Shaping a minibinder against a Bacteroidota toxin

The starting design is a 90-residue minibinder that lays its first helix and the flanking loops against a mostly helical face of a toxin from Bacteroidota. Every structure and outcome here is computed, so the effects on binding, however believable, have not been measured.

Target sequence, possibly a single domain of the toxin: MANFKFTNKAVEDLSKIWDYTFEVWSERQADIYYESLISDCQKIADNTSLGKNYDGITQNLLGIKSNRHIIFYRSLNDNHVEIARILHERMDLKKKINE

Starting binder: NKLSENEIKINNLLVKLRIYQKGLSPKSQAEVQKGLAHLKASGKAVKSGDKKKLKEARDFFKKLAAKSDEDGAKLANEIVEFLDALIAQQ

In silico complex, binder last:
């Protein structure tokens, strides 16, 4: 099984997504959305070439759309993937990533 | 479904714990699953003022920290510090 890990900022992104979904919808929907994001992270780890190149934002950054968010990641050595950020597609992505 | 500041922090810790859990053996995942239940119960315990449940959760995470790798120990100790703060608020 290919492995992935989250940066501290990506963990915070995921927590905020869960909280928002809980406040707007429900705990059940927040858990479903969380599991969908995790499933897509595993797909990325299994095939890191799926993502679009975002080098214009920062070096070696890849991204793939998952629901209403973009999962930003980097391919590391030895079949490891680092999930750098999970940002809503309508955000100013360059600004949010460079904060 | 408005979340309090304490509930937001609990959810953040739950996310961190779920992420940590996925990298573990099945036996170790089962132990962390107990931690998830304790932390969720702590959210309810804060609202009801059930200090005993908060102390039970804190004690669980102290034991978890002692038997975990470096990453697990750091996370479990972060949870202990948060629970200690909640207990002090009661």
């Amino acid at each position: 099984m290919a492995n992935f890990k989250f940066t501290n900022k990506a963990v915070e992104d995921l927590s905020k997504i869960w909280d928002y979904t809980f406040e707007v919808w429900s705990e059940r929907q927040a858990d479903i959305y969380y599991e969908s994001l995790i499933s897509d992270c595993q797909k990325i780890a299994d095939n890191t070439s799926l993502g679009k190149n975002y080098d214009g934002i920062t070096q070696n950054l890849l991204g793939i759309k998952s629901n209403r968010h973009i999962i930003f990641y980097r391919s590391l050595n030895d079949n490891h993937v680092e999930i750098a950020r999970i940002l809503h597609e309508r955000m100013d992505l360059k600004k949010k990533i460079n904060e | 479904n408005k979340l309090s500041e304490n509930e937001i922090k609990i959810n953040n810790l739950l996310v961190k714990l779920r992420i940590y859990q996925k990298g573990l053996s099945p036996k170790s995942q089962a132990e962390v699953q107990k931690g998830l239940a304790h932390l969720k119960a702590s959210g309810k315990a804060v609202k009801s003022g059930d200090k005993k449940k908060l102390k039970e959760a804190r004690d669980f995470f102290k034991k978890l920290a002692a038997k975990s790798d470096e990453d697990g120990a750091k996370l479990a100790n972060e949870i202990v510090e948060f629970l200690d703060a909640l207990i002090a608020q009661q």

In the binder's opening loop, Asn1 and Leu3 rest against target Phe22 and Glu23. Along the helix, binder Asn11 and Asn12 supply hydrogen bonds, while Val15, Lys16 and Ile19 cover target Phe6, Val11, Leu14 and Ser15. Binder Arg18 forms a salt bridge with target Asp31, and binder Lys22, in the next loop, leans on target Ile38. Each candidate is made from the template, meaning the best design so far, and compared with it. Substitutions always refer to the binder.

Problem: How does p.Leu3Thr/p.Arg18Lys/p.Lys22Met, spanning the first helix and both flanking loops, fare?

Solution: It ranks lower, and the candidate cannot be placed reliably on the target. In the template, Leu3 lies against target Asp19, Phe22 and Glu23, Arg18 meets target Asp31 and Tyr34, and Lys22 touches target Ile38. Threonine offers less nonpolar surface than leucine, which may matter, but the three effects cannot be separated.

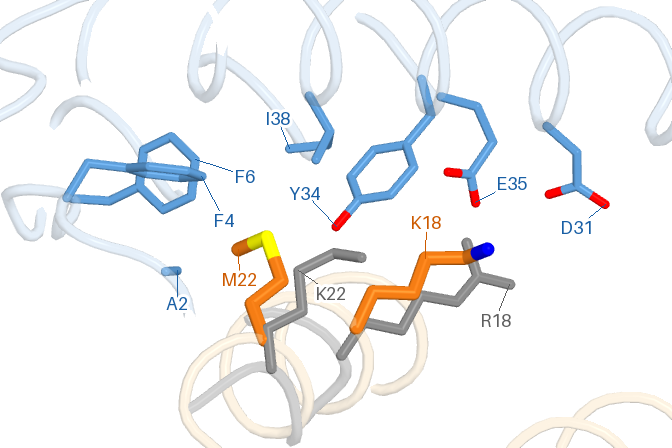
Binder p.Lys22Met and p.Arg18Lys near target Asp31, Tyr34 and Ile38, with old side chains gray, new ones orange and target residues blue. Throughout, dashed lines are the polar contacts of just the one model drawn; some don't hold up in repeat predictions, and the text doesn't count them.

Problem: What follows from p.Asn12Thr in the first helix?

Solution: The candidate comes out behind in the prediction. Binder Asn12 hydrogen-bonds to target Glu12 and Ser15, whereas with threonine the docking is uncertain. The shorter, branched side chain may miss those partners.

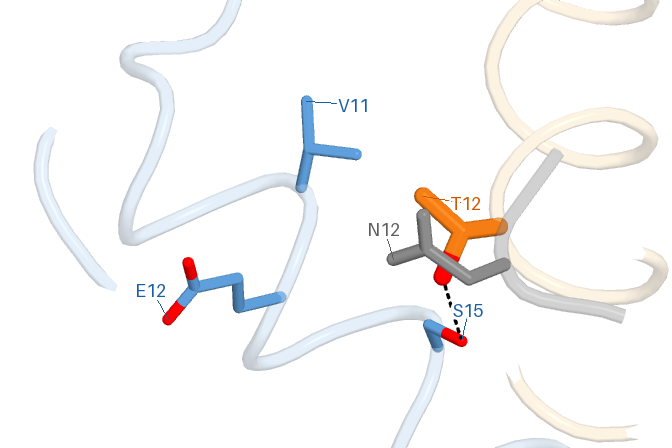
Binder p.Asn12Thr beside target Val11, Glu12 and Ser15.

Problem: Where does p.Asn1Asp/p.Leu3Asn/p.Asn12Phe rank?

Solution: Far lower, with no dependable binding arrangement. The template's Asn1 hydrogen-bonds to the backbone of target Phe22, its Leu3 covers that same residue, and its Asn12 has polar partners. A negative charge near target Glu23, lost nonpolar packing and a bulky ring at a polar site could each contribute.

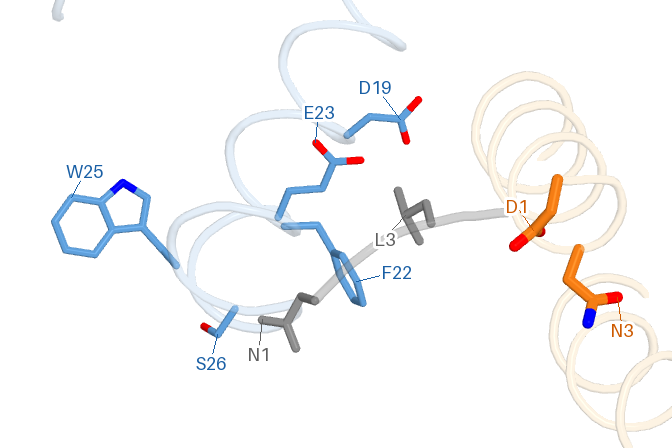
Binder p.Asn1Asp and p.Leu3Asn, overlaid on the template's pose, near target Asp19, Phe22 and Glu23.

Problem: Does p.Lys2Gln, in the opening loop, change the ranking?

Solution: Yes, it ranks lower. Binder Lys2 only grazes target Glu23, yet the glutamine version has no trustworthy placement. Direct contacts explain little here, though losing a positive charge near an acidic surface may play a part.

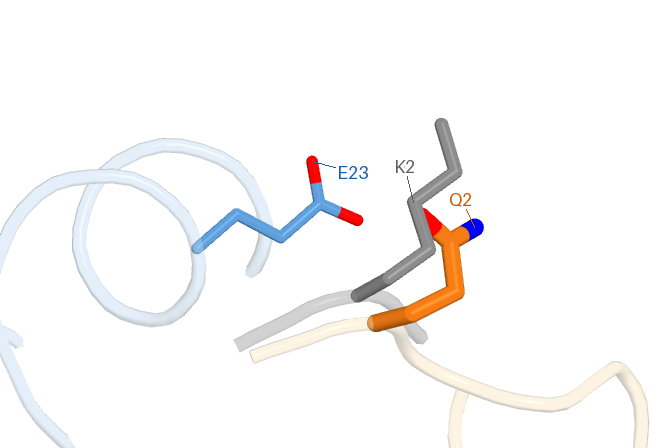
Binder p.Lys2Gln beside target Glu23.

Problem: What does p.Lys22Pro do in the loop after the first helix?

Solution: The prediction is about level, and the template stays. Lysine rests on target Ile38, while proline keeps no lasting contact, suggesting that the lysine's packing adds little.

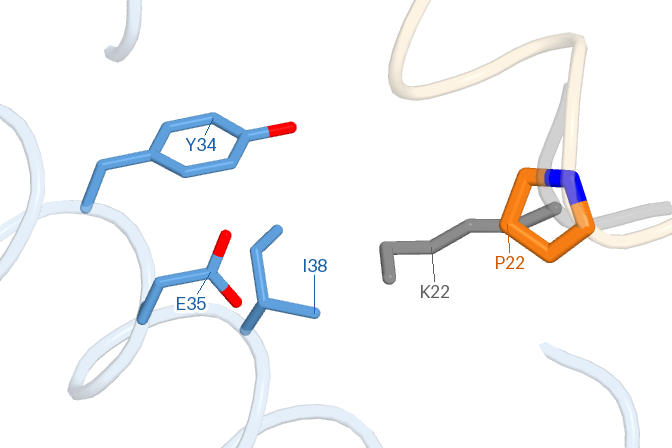
Binder p.Lys22Pro near target Tyr34, Glu35 and Ile38.

Problem: How does p.Ile8Arg, in the first helix, compare?

Solution: It comes out ahead in the prediction. Isoleucine merely brushes target Asp19, whereas arginine forms a salt bridge with target Glu23. A long, positive side chain appears to suit this acidic patch. Arg8 joins the template.

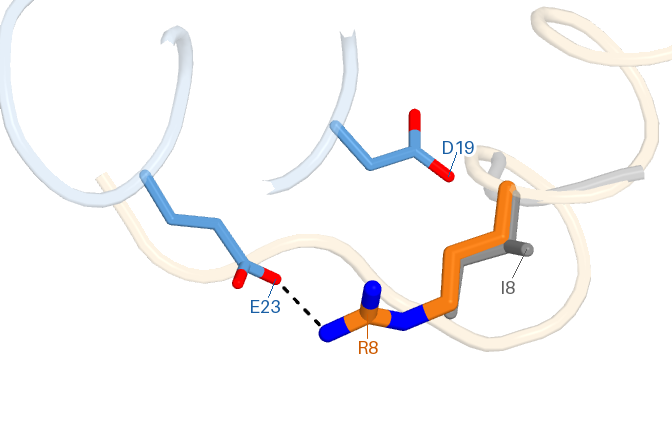
Binder p.Ile8Arg with target Asp19 and Glu23.

Problem: What is the effect of p.Asp71Asn in the fourth helix?

Solution: The ranking hardly moves. Neither side chain engages the target consistently in this pose, which may be why removing the charge matters so little. The template keeps Asp71.

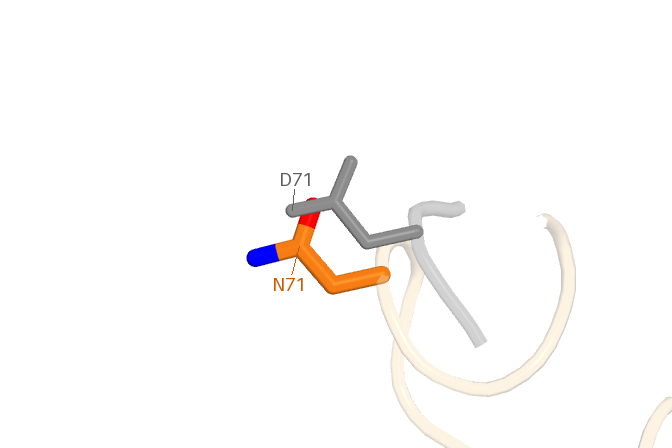
Binder p.Asp71Asn, with no target residue near enough to draw.

Problem: How does a candidate carrying p.Asn1Asp/p.Leu3Met/p.Arg18Val perform?

Solution: It falls far behind in the prediction, and its position on the target is unresolved. In the template, Asn1 and Leu3 hold target Phe22 and Glu23 through packing and hydrogen bonds, and Arg18 lies against target Tyr34. Charge repulsion, altered loop packing or valine's short reach might be responsible.

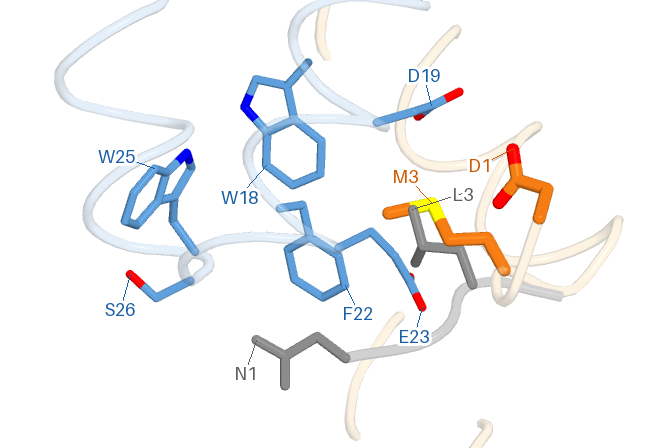
Binder p.Leu3Met and p.Asn1Asp near target Asp19, Phe22, Glu23 and Trp25.

Problem: Where does the loop substitution p.Lys22Tyr land?

Solution: Roughly even with the template, so it is not kept. Lysine now touches target Phe4, and tyrosine reaches both Phe4 and Ile38. The ring seems to fit this nonpolar patch, but the wider contact brings no clear predicted gain.

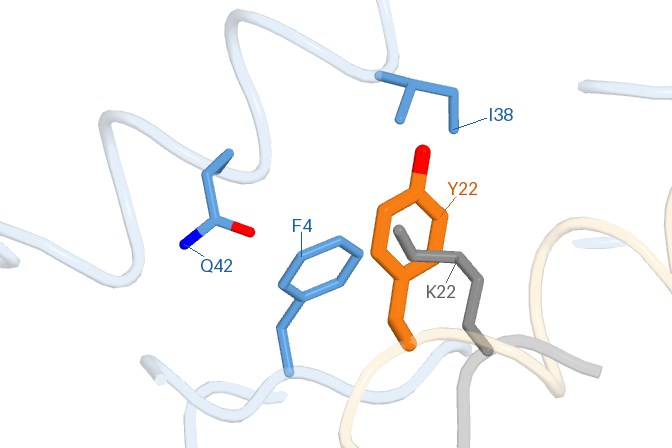
Binder p.Lys22Tyr with target Phe4, Ile38 and Gln42.

Problem: What happens with p.Leu3Lys in the opening loop?

Solution: The candidate ranks far lower. Binder Leu3 nestles against target Asp19, Phe22 and Glu23, with a backbone hydrogen bond to Glu23; with lysine, no convincing complex emerges. Despite the nearby acids, this position appears to need nonpolar bulk against the target's aromatic ring.

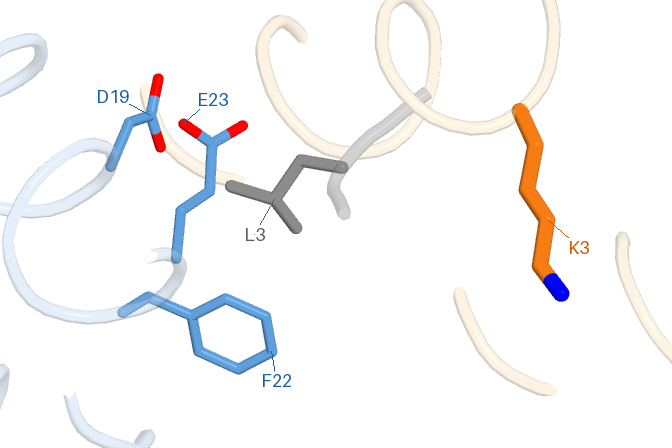
Binder p.Leu3Lys, overlaid on the template's pose, beside target Asp19, Phe22 and Glu23.

Problem: How does p.Asn12Gly/p.Val15Glu, within the first helix, turn out?

Solution: It comes out far behind in the prediction, without a reliable docking. The template's Asn12 hydrogen-bonds to target Glu12, and its Val15 sits on target Leu14 and Ser15. Glycine removes a polar side chain and may loosen the helix, while glutamate may bury a charge. Either could account for the drop.

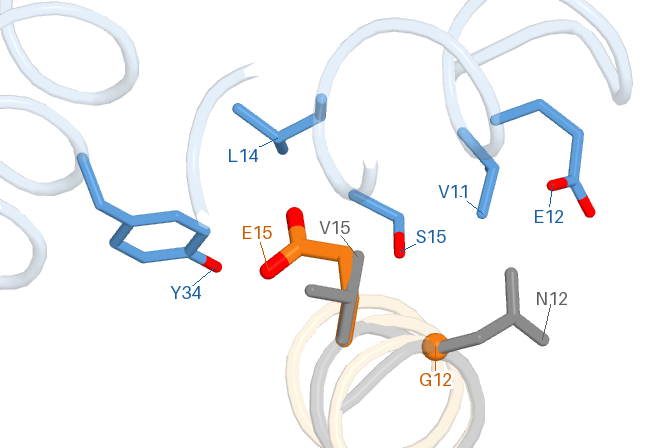
Binder p.Val15Glu and p.Asn12Gly, overlaid on the template's pose, near target Glu12, Leu14 and Ser15.

Problem: What comes of p.Ile19Leu, late in the first helix?

Solution: It ranks higher and becomes the template. Both side chains lie against target Phe6, so the contacts alone do not explain the gain. Leucine's different branching may fit better or favor the helix.

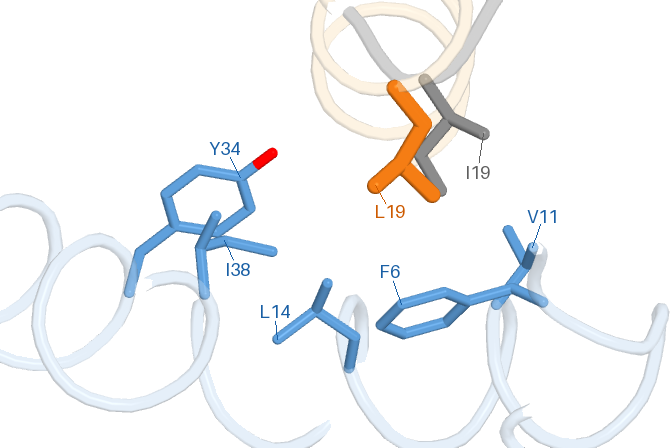
Binder p.Ile19Leu among target Phe6, Val11, Leu14 and Tyr34.

Problem: How does p.Leu19Thr/p.Lys22Tyr/p.Lys74Leu, involving the first helix, the following loop and the fourth helix, fare?

Solution: This candidate comes out ahead in the prediction, and the binder shifts on the target. Thr19 keeps leucine's contact with target Phe6, adds Val11 and Leu14, and hydrogen-bonds to Tyr34, plausibly because it offers both a methyl and a hydroxyl group. Binder Tyr22 adds target Phe6 to the Phe4 and Ile38 that lysine touches. Binder Leu74 just skims target Asn8, where lysine has no regular partner.

Elsewhere, binder Asn12 gains a hydrogen bond to target Asp19, binder Val15 meets target Trp18, and binder Lys16 forms a salt bridge with target Glu12. The opening loop gives up contacts with target Asp19 and Glu23. No single substitution can take the credit, and all three enter the template.

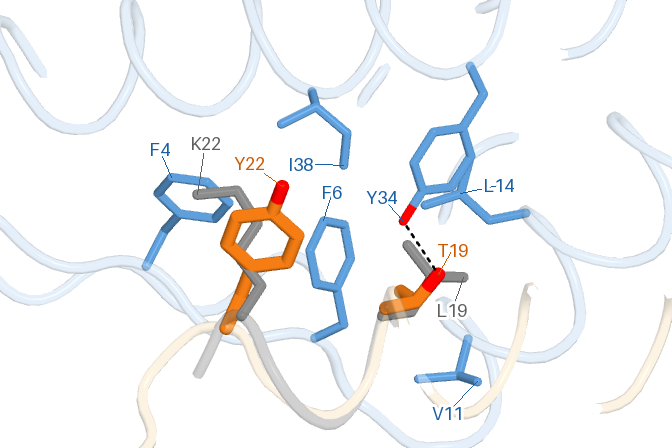
Binder p.Lys22Tyr and p.Leu19Thr near target Phe4, Phe6, Tyr34 and Ile38, with the old binder overlaid on the new pose.

Problem: Where does p.Lys16Leu, in the first helix, rank?

Solution: Far lower. Lysine runs along target Val11 and Ser15 and pairs its charge with Glu12, while leucine scarcely reaches the first two and cannot form the bridge. Binder Asn12, Val15 and Asp71 also lose interactions with target Asp19, Tyr34 and Asn8, respectively, although binder Asn1 gains a backbone hydrogen bond with target Glu23. Lysine's length and charge probably help seat the whole helix.

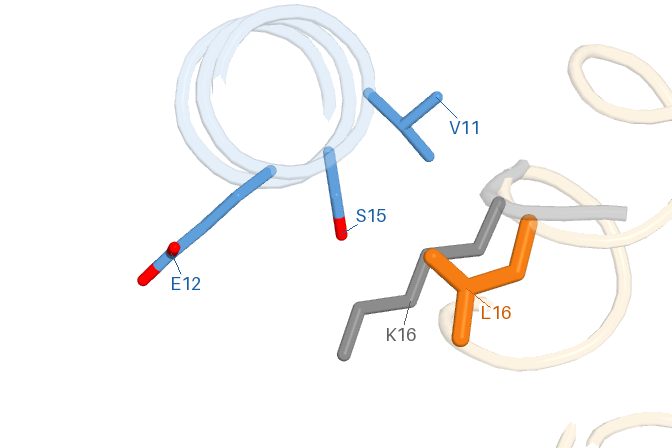
Binder p.Lys16Leu beside target Val11, Glu12 and Ser15.

Problem: What results from p.Leu14Ser/p.Asp71Asn, in the first and fourth helices?

Solution: The pair ranks higher, and both are carried forward. Binder position 14 has no persistent target contact before or after. Binder position 71 now touches and hydrogen-bonds to target Asn8, as either aspartate or asparagine. These contacts leave the gain unexplained, and because the earlier test of p.Asp71Asn involves a different pose, neither substitution can be singled out.

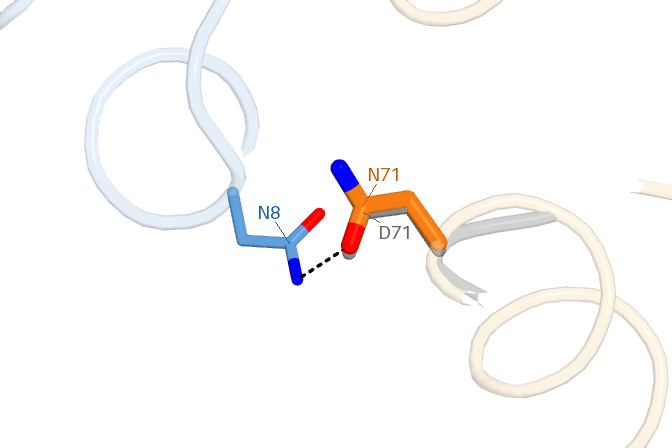
Binder p.Asp71Asn beside target Asn8.

Problem: How does p.Arg18Lys, in the first helix, do on its own?

Solution: It roughly ties with the template, which keeps arginine. Both side chains rest on target Tyr34, and the salt bridge moves from target Asp31 to Glu35. Binder Tyr22 also picks up target Ala2. Either long, positive residue seems able to find an acidic partner here.

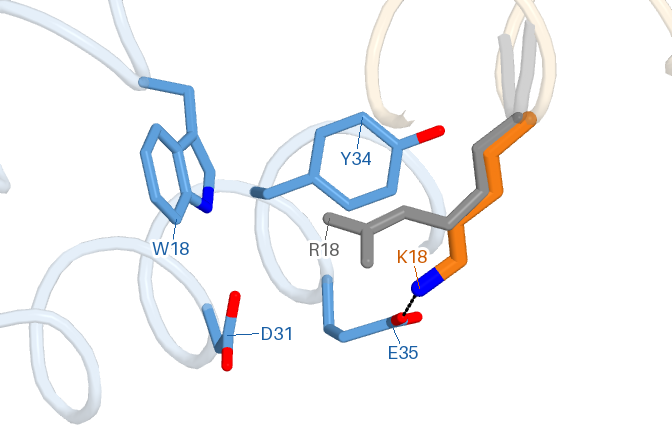
Binder p.Arg18Lys with target Trp18, Asp31, Tyr34 and Glu35.

The best design overall carries p.Ile8Arg/p.Leu14Ser/p.Ile19Thr/p.Lys22Tyr/p.Asp71Asn/p.Lys74Leu. It ranks far higher than the start, and its interface is predicted with confidence.

Final binder: NKLSENERKINNLSVKLRTYQYGLSPKSQAEVQKGLAHLKASGKAVKSGDKKKLKEARDFFKKLAAKSDENGALLANEIVEFLDALIAQQ

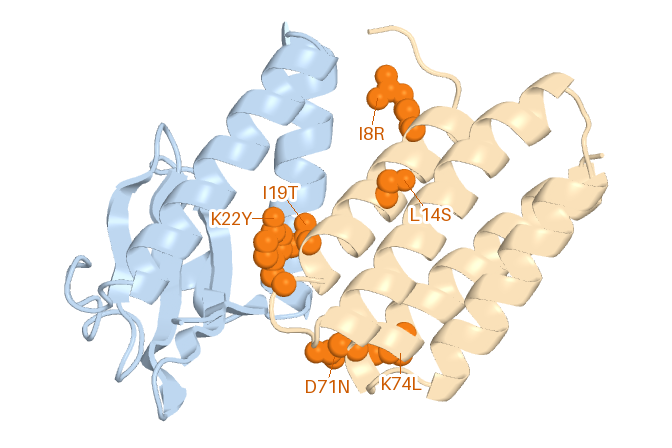
The whole final complex, with the target pale blue, the binder pale orange and side chains that differ from the start as orange spheres.

The predictions favor a binder helix that meets this target's acids with long, positive side chains: Arg8 for target Glu23, Lys16 for target Glu12, and arginine or lysine at position 18 for target Asp31 or Glu35. They also favor nonpolar Leu3 against target Phe22, and the best design retains compact Val15 against target Trp18 and Tyr34. Binder Asn1, Asn12 and Asn71 provide hydrogen bonds, and binder Asn11 lies on target Trp18.

At the target's nonpolar patch around Phe4, Phe6 and Ile38, the favored arrangement has small, hydroxyl-bearing Thr19 and aromatic Tyr22 on the binder, although their advantage appears only together with Leu74. Beside them, binder Gly23 forms a backbone hydrogen bond with target Phe4.

The predictions argue against lysine at binder position 3, leucine at 16, threonine at 12 and glutamine at 2. Acidic residues at binder positions 1 and 15 and valine at 18 also look risky, though that evidence comes only from combined substitutions.